Engineer: The target is Immunity protein 8 of a polymorphic toxin system from Streptosporangiaceae: MSSFRWPDLEDGHGVADPAHACELLEMYVGPQSEPGEERFQLTVCTPSALAERLHHHPVLIGRHWLFVPELRPAEVGRWLSDRIAVLEAATWSELAAKIGRIGEWEFEDWLGGPEE

The starting nanobody, numbered sequentially rather than by an antibody scheme, is: QVQLVESGGGLVQPGGSLRLSCAASGFTKLNFTDYAVGWFRQAPGQGLEAVAAISWNEKTVYYADSVKGRFTISRDNSKNTLYLQMNSLRAEDTAVYYCAAKPRGTSAKDHPTFYWGQGTLVTVSS

The predicted pose of the binder on its target:
Amino acid sequence: MSSFRWPDLEDGHGVADPAHACELLEMYVGPQSEPGEERFQLTVCTPSALAERLHHHPVLIGRHWLFVPELRPAEVGRWLSDRIAVLEAATWSELAAKIGRIGEWEFEDWLGGPEE
Amino acid sequence: QVQLVESGGGLVQPGGSLRLSCAASGFTKLNFTDYAVGWFRQAPGQGLEAVAAISWNEKTVYYADSVKGRFTISRDNSKNTLYLQMNSLRAEDTAVYYCAAKPRGTSAKDHPTFYWGQGTLVTVSS
């Protein structure tokens, strides 16, 4: 089960220009619709917004980015839900490690990250 | 300017127990639940070792192999406090124990850094 939160869009205005956007996404993934799911983060970005960021940061490490031609939060959520739904693992910890290839896991860099 | 203050350290016999506390304060834009929190330790002459961590919602806990089954991490989000219950203590658990907190990422920031307490000394005397 997964749910999504867009912290910088919660003022009610939404995405001003879907063709030029770069937003933080919080992804909550757990074994059912239980509260207390594990938290992952990623940056969802259009090519034009990435180009603008590279003007100010000539080198960006591209870990935990999701690139889209237009930023449409509902479509991003559906794609991520579908992608997570096909992941298989014997334990919850192993599943979290696989999700960590997409989004930055809350405990990345603590105790060896999702793979430990 | 988040601040973390550890307490509960001291001298204890092998096989004994201690409970460490970490009080967090100074939140402005984020809440305590926006932080992953945990305990690190540093024994004399050794590097920093991650001991235990607990997720924002308390559902997931992680322990170093050396402390599994003996230590229990918990957090009280209503009191902005992190705990470490240490049972069956051994001489090798002697270290300075640090509370650590790592915030969730913000827009455009790649690498959130840890906030650290000043540490509390645990001595297990054989």

Analyst: All structures and binding outcomes here are computed, not measured.

Engineer: In the binder's CDR2, S55 rests against target F107. What's the binding verdict on S55H?

Analyst: Unfavorable: weaker predicted binding. No reliable pose emerges, so I can only infer that histidine is too bulky here.

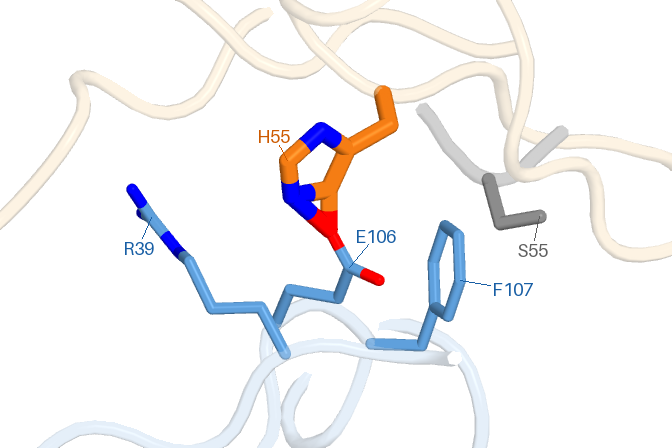
S55H with target R39, E106 and F107; close-ups show the old side chain gray, the new one orange and target residues blue. In every panel, a dashed line is a polar contact in that particular model; the text counts only contacts that most of the models share.

Engineer: CDR2's T60 touches and hydrogen-bonds to target E38. Does T60R leave binding increased, decreased or unchanged?

Analyst: Increased, in the prediction, so T60R is carried forward. Arginine forms salt bridges with target E34 and E38 and lies against P31 and G36, while binder Y62 gains a hydrogen bond to target W92. A long, positive side chain probably suits this acidic patch.

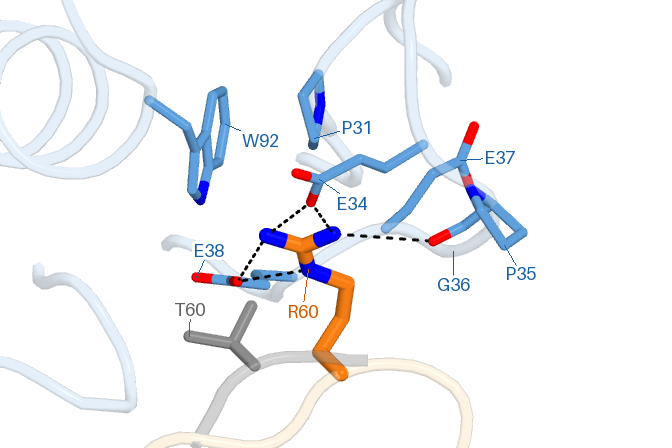
T60R with target P31, E34, G36 and E38.

Engineer: Binder R60 now holds those bridges, and CDR1's V37 grazes target W110. I only have budget for improvements. Does V37Y+R60L qualify?

Analyst: It doesn't; predicted binding drops sharply, with no dependable pose. Leucine cannot form salt bridges, a plausible cost, though the tyrosine may contribute.

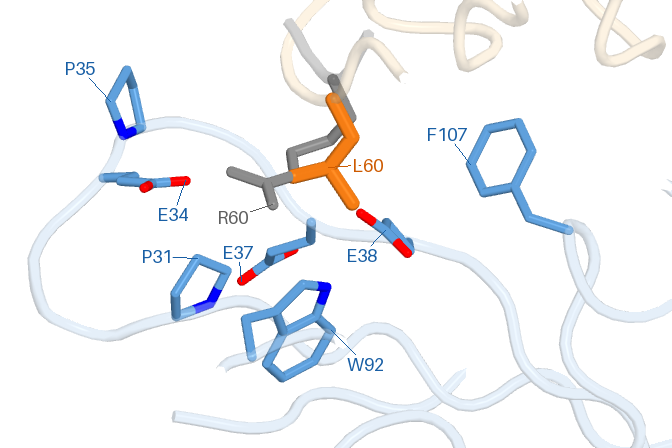
R60L, laid onto the earlier design's pose, with target P31, E34 and E38.

Engineer: CDR3's R104 pairs with target E26 but sits near the target's positive R5 and R39. Where does R104E land relative to the best design so far?

Analyst: Below it, as modelled. Glutamate bridges to target R39, but gives up E26 and approaches the negative E106. Binder K102 also loses its bridge to target D109. Reversing the charge seems to exchange one repulsion for another.

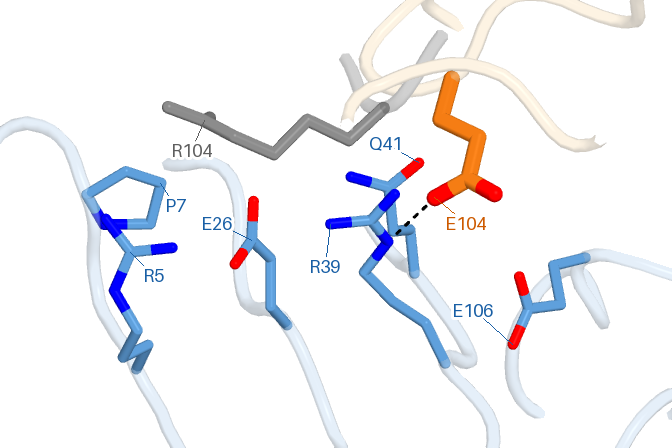
R104E with target R5, E26, R39 and E106.

Engineer: Binder S55 contacts target F107, and CDR3's T106 just brushes target D8 and L24. Is S55R+T106R likely to make the binder stickier?

Analyst: No, likely far less sticky, and the prediction settles on no convincing pose. Crowding at 55 would fit the histidine result, but the two substitutions aren't separated.

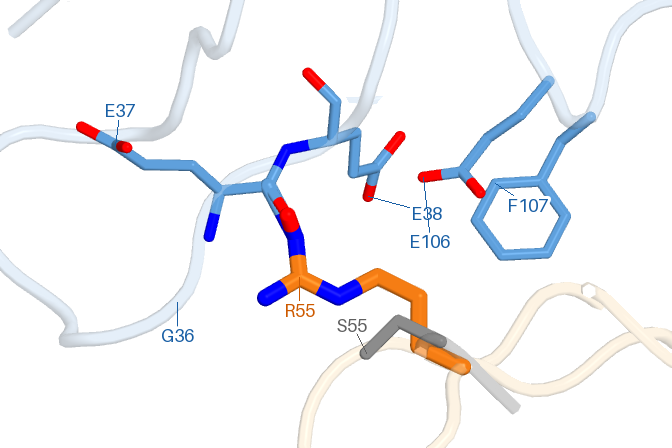
S55R with target E38, E106 and F107.

Engineer: In CDR3, G105 makes a backbone hydrogen bond to target Q41, and F114 lies against target D109 and W110. What's the verdict on G105P+F114I?

Analyst: Unfavorable: weaker computed binding. Proline touches Q41 without that bond, and isoleucine makes no lasting contact. Binder A50 and A53 also lose target W110. Either a stiffened loop or the missing aromatic ring could be responsible.

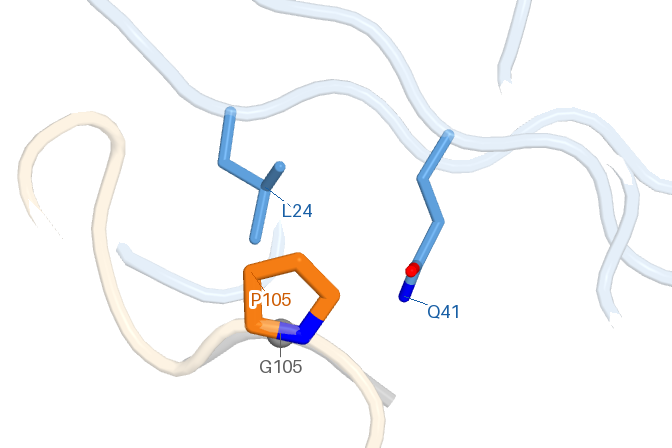
G105P with target L24 and Q41.

Engineer: CDR1's A36 touches target F107, and binder G105 has its backbone bond to target Q41. How would you classify the effect of A36T+G105R?

Analyst: Predicted binding is increased, and both join T60R in the best design so far. Threonine hydrogen-bonds to target E106 and contacts F107 and W110. Arginine keeps the backbone bond, lies along target L24 and Q41, and hydrogen-bonds to T43. Each adds a polar bond and some packing, so either could explain the gain.

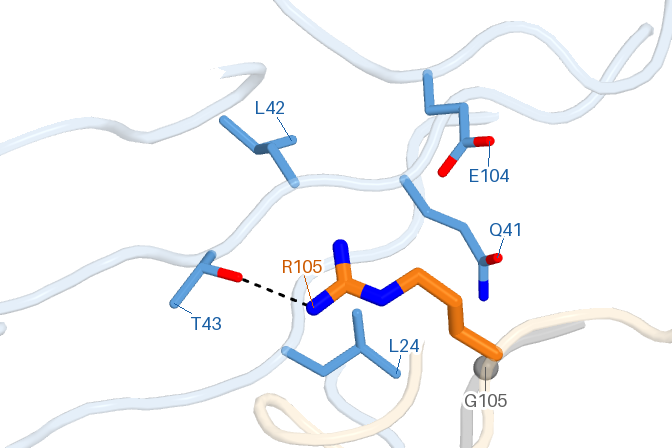
G105R with target L24, Q41 and T43.

Engineer: Binder R104 bridges to target E26 and touches R39, while binder R105 engages target L24, Q41 and T43. Does R104Q+R105I earn a place in my budget?

Analyst: It doesn't; expected binding goes down. Both new residues touch target Q41, and isoleucine keeps the backbone bond and reaches target E104. The E26 bridge, T43 bond and L24 contact disappear, which probably outweighs those additions.

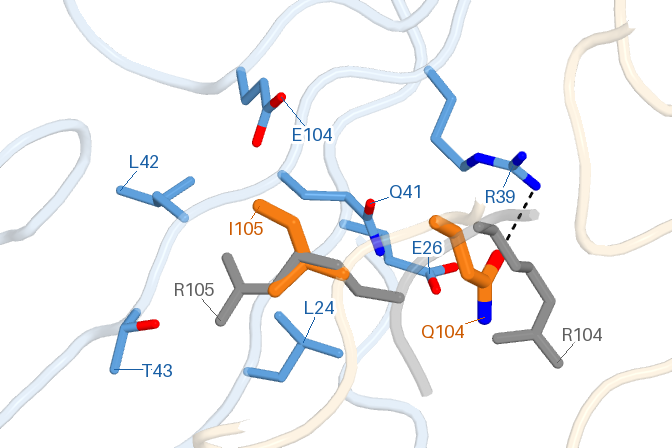
R104Q+R105I with target L24, E26, Q41 and T43.

Engineer: CDR3's K109 leans on target R53, and binder F114 on target D109 and W110. Where does K109Y+F114I land?

Analyst: Above the best design so far in predicted binding, so both are kept. Tyrosine contacts target C22, R53 and W65, while isoleucine retains only D109. Binder A108 shifts its backbone hydrogen bond from target R53 to T43. An aromatic ring plausibly suits this patch better than a positive charge beside arginine, although neither substitution is isolated.

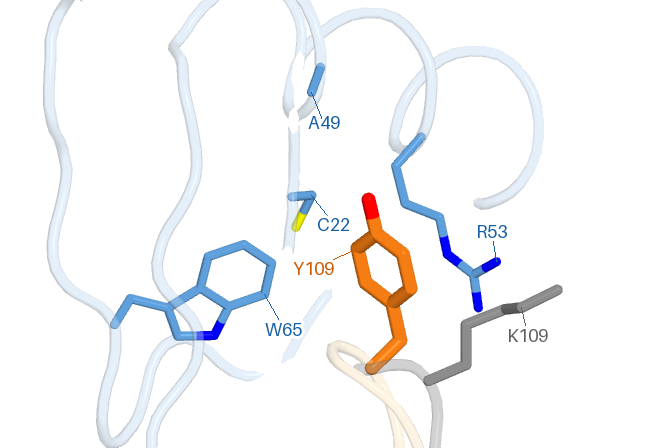
K109Y with target C22, R53 and W65.

Engineer: Binder R105 hydrogen-bonds to target Q41 and T43, and binder Y109 covers target C22, R53 and W65. Is R105P+Y109F likely to be stickier?

Analyst: No, likely much less sticky. Proline still touches target L24 and Q41 but makes neither hydrogen bond. Phenylalanine keeps tyrosine's contacts and adds target L60. The lost bonds are the most visible cost, though perhaps not the only one.

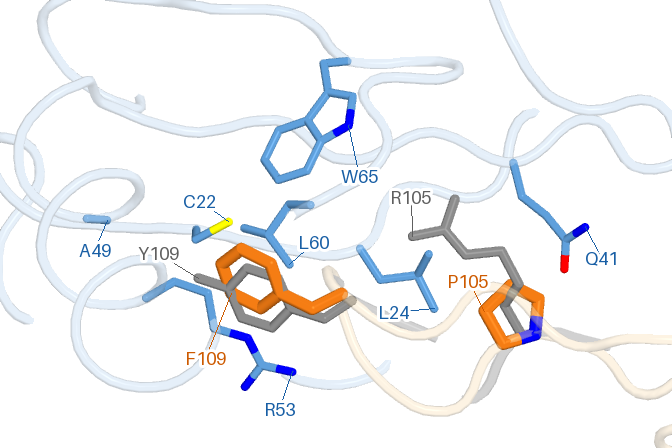
R105P+Y109F with target C22, L24, Q41, R53 and W65.

Engineer: Binder R60 bridges to target E34 and E38, and binder Y109 still sits on target C22, R53 and W65. What's the verdict on R60H+Y109F?

Analyst: Unfavorable: weaker modelled binding. Histidine hydrogen-bonds to target E38 and the P35 backbone but forms neither salt bridge, while phenylalanine touches the same residues as tyrosine. That suggests charge matters at 60, without ruling out a role for tyrosine's hydroxyl.

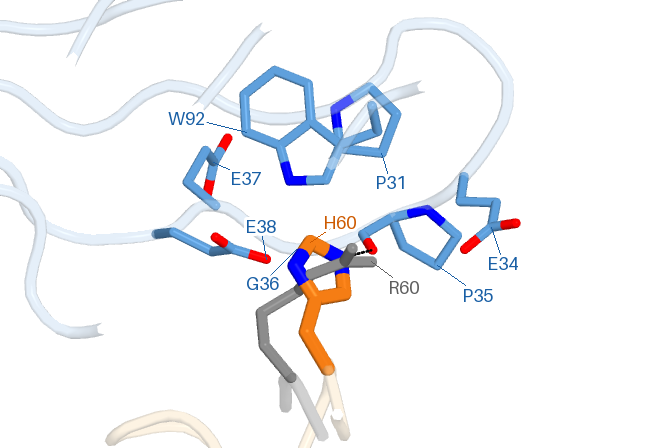
R60H with target E34, P35 and E38.

Engineer: Binder R104 pairs with target E26, and binder R105 bonds to target Q41 and T43. Is binding increased, decreased or unchanged with R104L+R105P?

Analyst: Greatly decreased, by prediction. Leucine only rests against target R39, and proline against Q41. Stripping a salt bridge and both hydrogen bonds from neighboring positions probably leaves this stretch of CDR3 poorly anchored.

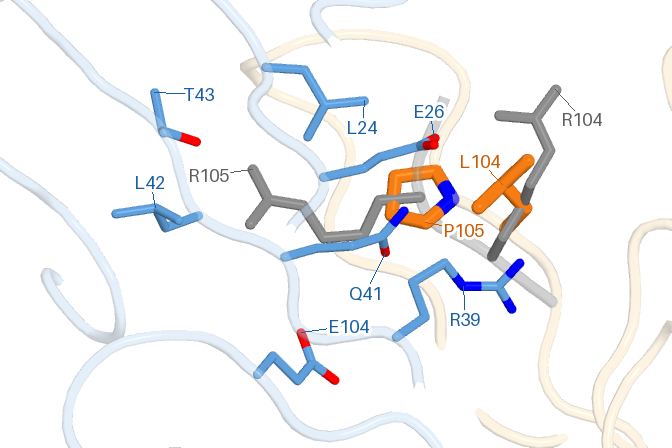
R104L+R105P with target E26, R39, Q41 and T43.

Engineer: Binder S55 now only skims target E106 and F107. Does S55Y qualify as an improvement worth paying for?

Analyst: It doesn't; computed binding falls steeply. Tyrosine contacts target E38, R39, E106 and F107, hydrogen-bonding to E106 and the R39 backbone. Those gains don't explain the drop. Binder R104 ends up near the like-charged target R39, but crowding would better account for every design with a larger residue at 55 faring worse.

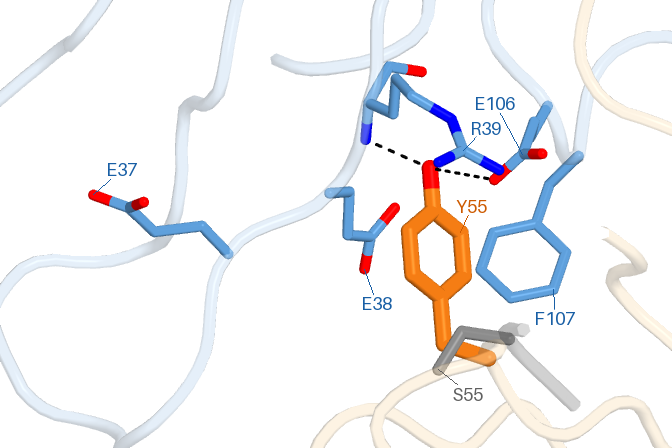
S55Y with target E38, R39, E106 and F107.

Engineer: Binder V37 has only a glancing contact with target W110. Where does V37W land against the best design so far?

Analyst: On par in the prediction, so valine stays. Tryptophan hardly reaches W110 either, suggesting that this side chain contributes little to the interface. Contacts gained and lost elsewhere may cancel out.

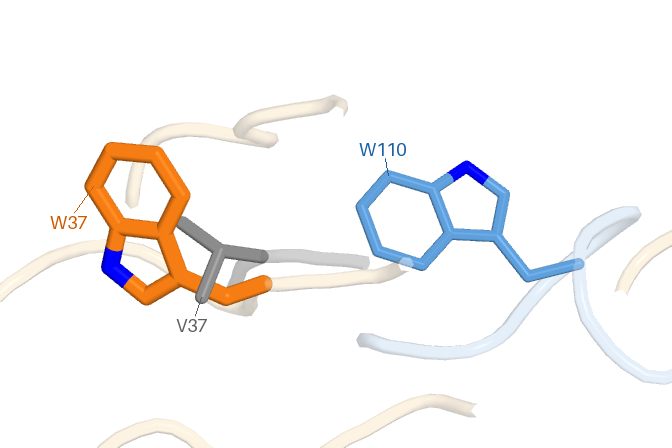
V37W with target W110.

Engineer: Binder Y109 lies across target C22, R53 and W65. Is Y109P likely to make the binder stickier?

Analyst: No, likely less sticky. Proline touches target L60 and W65 but loses C22 and R53. Neighboring binder A108 also loses target C22, E23 and its backbone bond to T43. Proline probably both covers less surface and reshapes the loop.

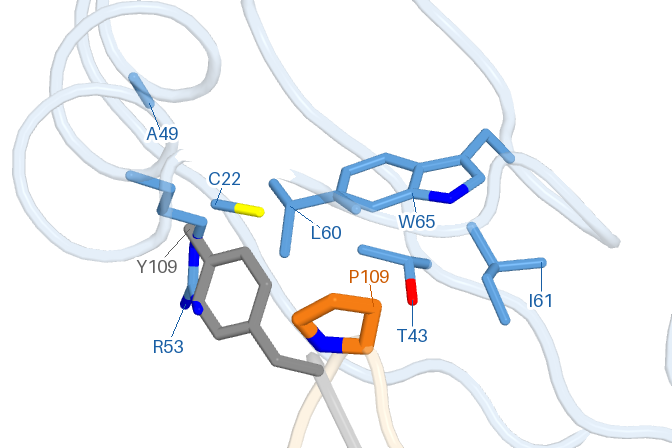
Y109P with target C22, R53, L60 and W65.

Engineer: Binder R105 contacts target L24 and hydrogen-bonds to Q41 and T43. How would you classify R105P alone?

Analyst: Predicted binding is decreased. The backbone bond to Q41 survives this time, but the L24 contact and T43 bond go, so arginine's reach appears useful. The drop is smaller than when Y109F or R104L accompanies it, implying that each adds its own cost alongside proline.

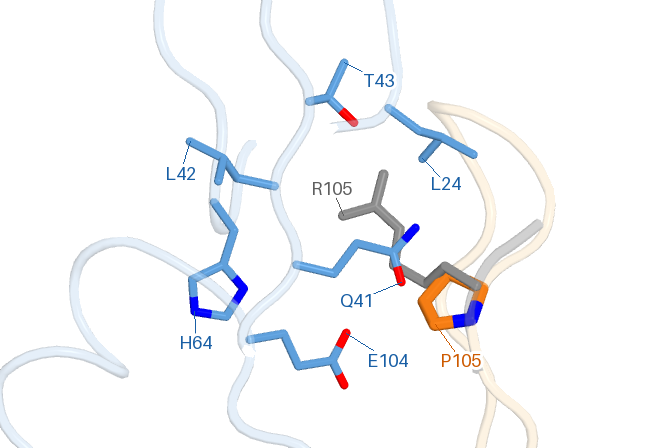
R105P with target L24, Q41 and T43.

Engineer: Binder T36 hydrogen-bonds to target E106 and nestles against E106, F107 and W110. What's the verdict on T36F?

Analyst: Unfavorable: far weaker predicted binding. Phenylalanine touches the same residues but cannot make that hydrogen bond, and binder A52 loses its backbone bond to target W110. The site seems to suit a small, polar side chain.

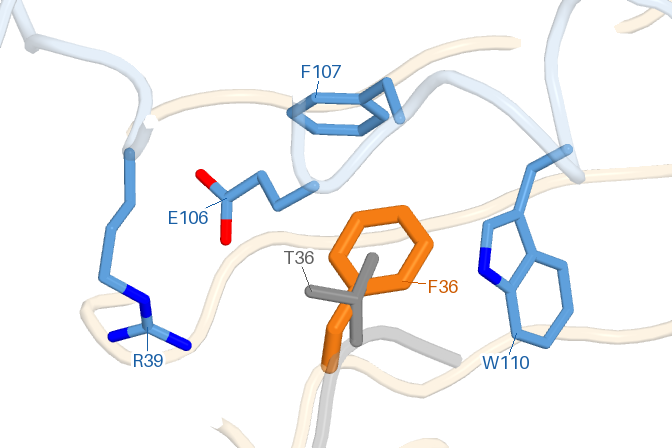
T36F with target E106, F107 and W110.

Engineer: Which design is best overall?

Analyst: The one carrying A36T+T60R+G105R+K109Y+F114I. Its predicted binding is far better than the starting design's, with moderate confidence in the modelled interface. Its sequence is: QVQLVESGGGLVQPGGSLRLSCAASGFTKLNFTDYTVGWFRQAPGQGLEAVAAISWNEKRVYYADSVKGRFTISRDNSKNTLYLQMNSLRAEDTAVYYCAAKPRRTSAYDHPTIYWGQGTLVTVSS

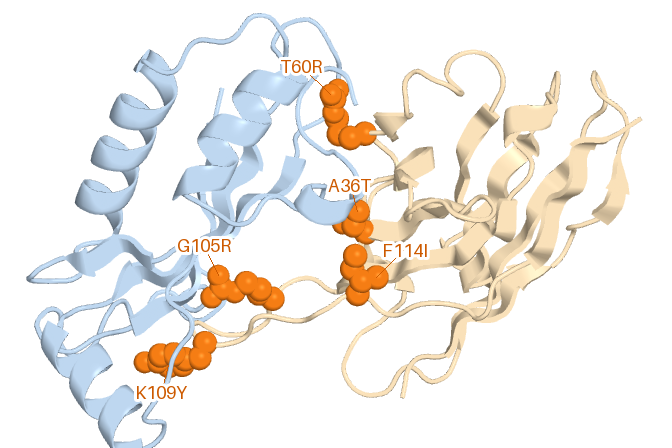
The whole final complex, with the target pale blue, the binder pale orange and side chains that differ from the start as orange spheres.

Engineer: What does this target want from a binder?

Analyst: The predictions favor positive side chains facing its acidic residues: binder R60 at target E34 and E38, binder K102 at target E104 and D109, and binder R104 at target E26. Around target F107 and W110, they favor close packing, supplied by the binder's small T36, A50 and A53 and aromatic F40 and Y62, with T36 also bonding to target E106. In CDR3, they favor a long hydrogen-bonding arginine at 105 to reach target T43, and tyrosine at 109 against target C22, R53 and W65.

They argue against bulk at binder positions 36 and 55, proline at 105 or 109, and giving up the positive charge at 60 or 104, though some of that evidence comes from paired substitutions. Enlarging 37 brings no predicted benefit, and I114 is carried along without evidence that it helps by itself.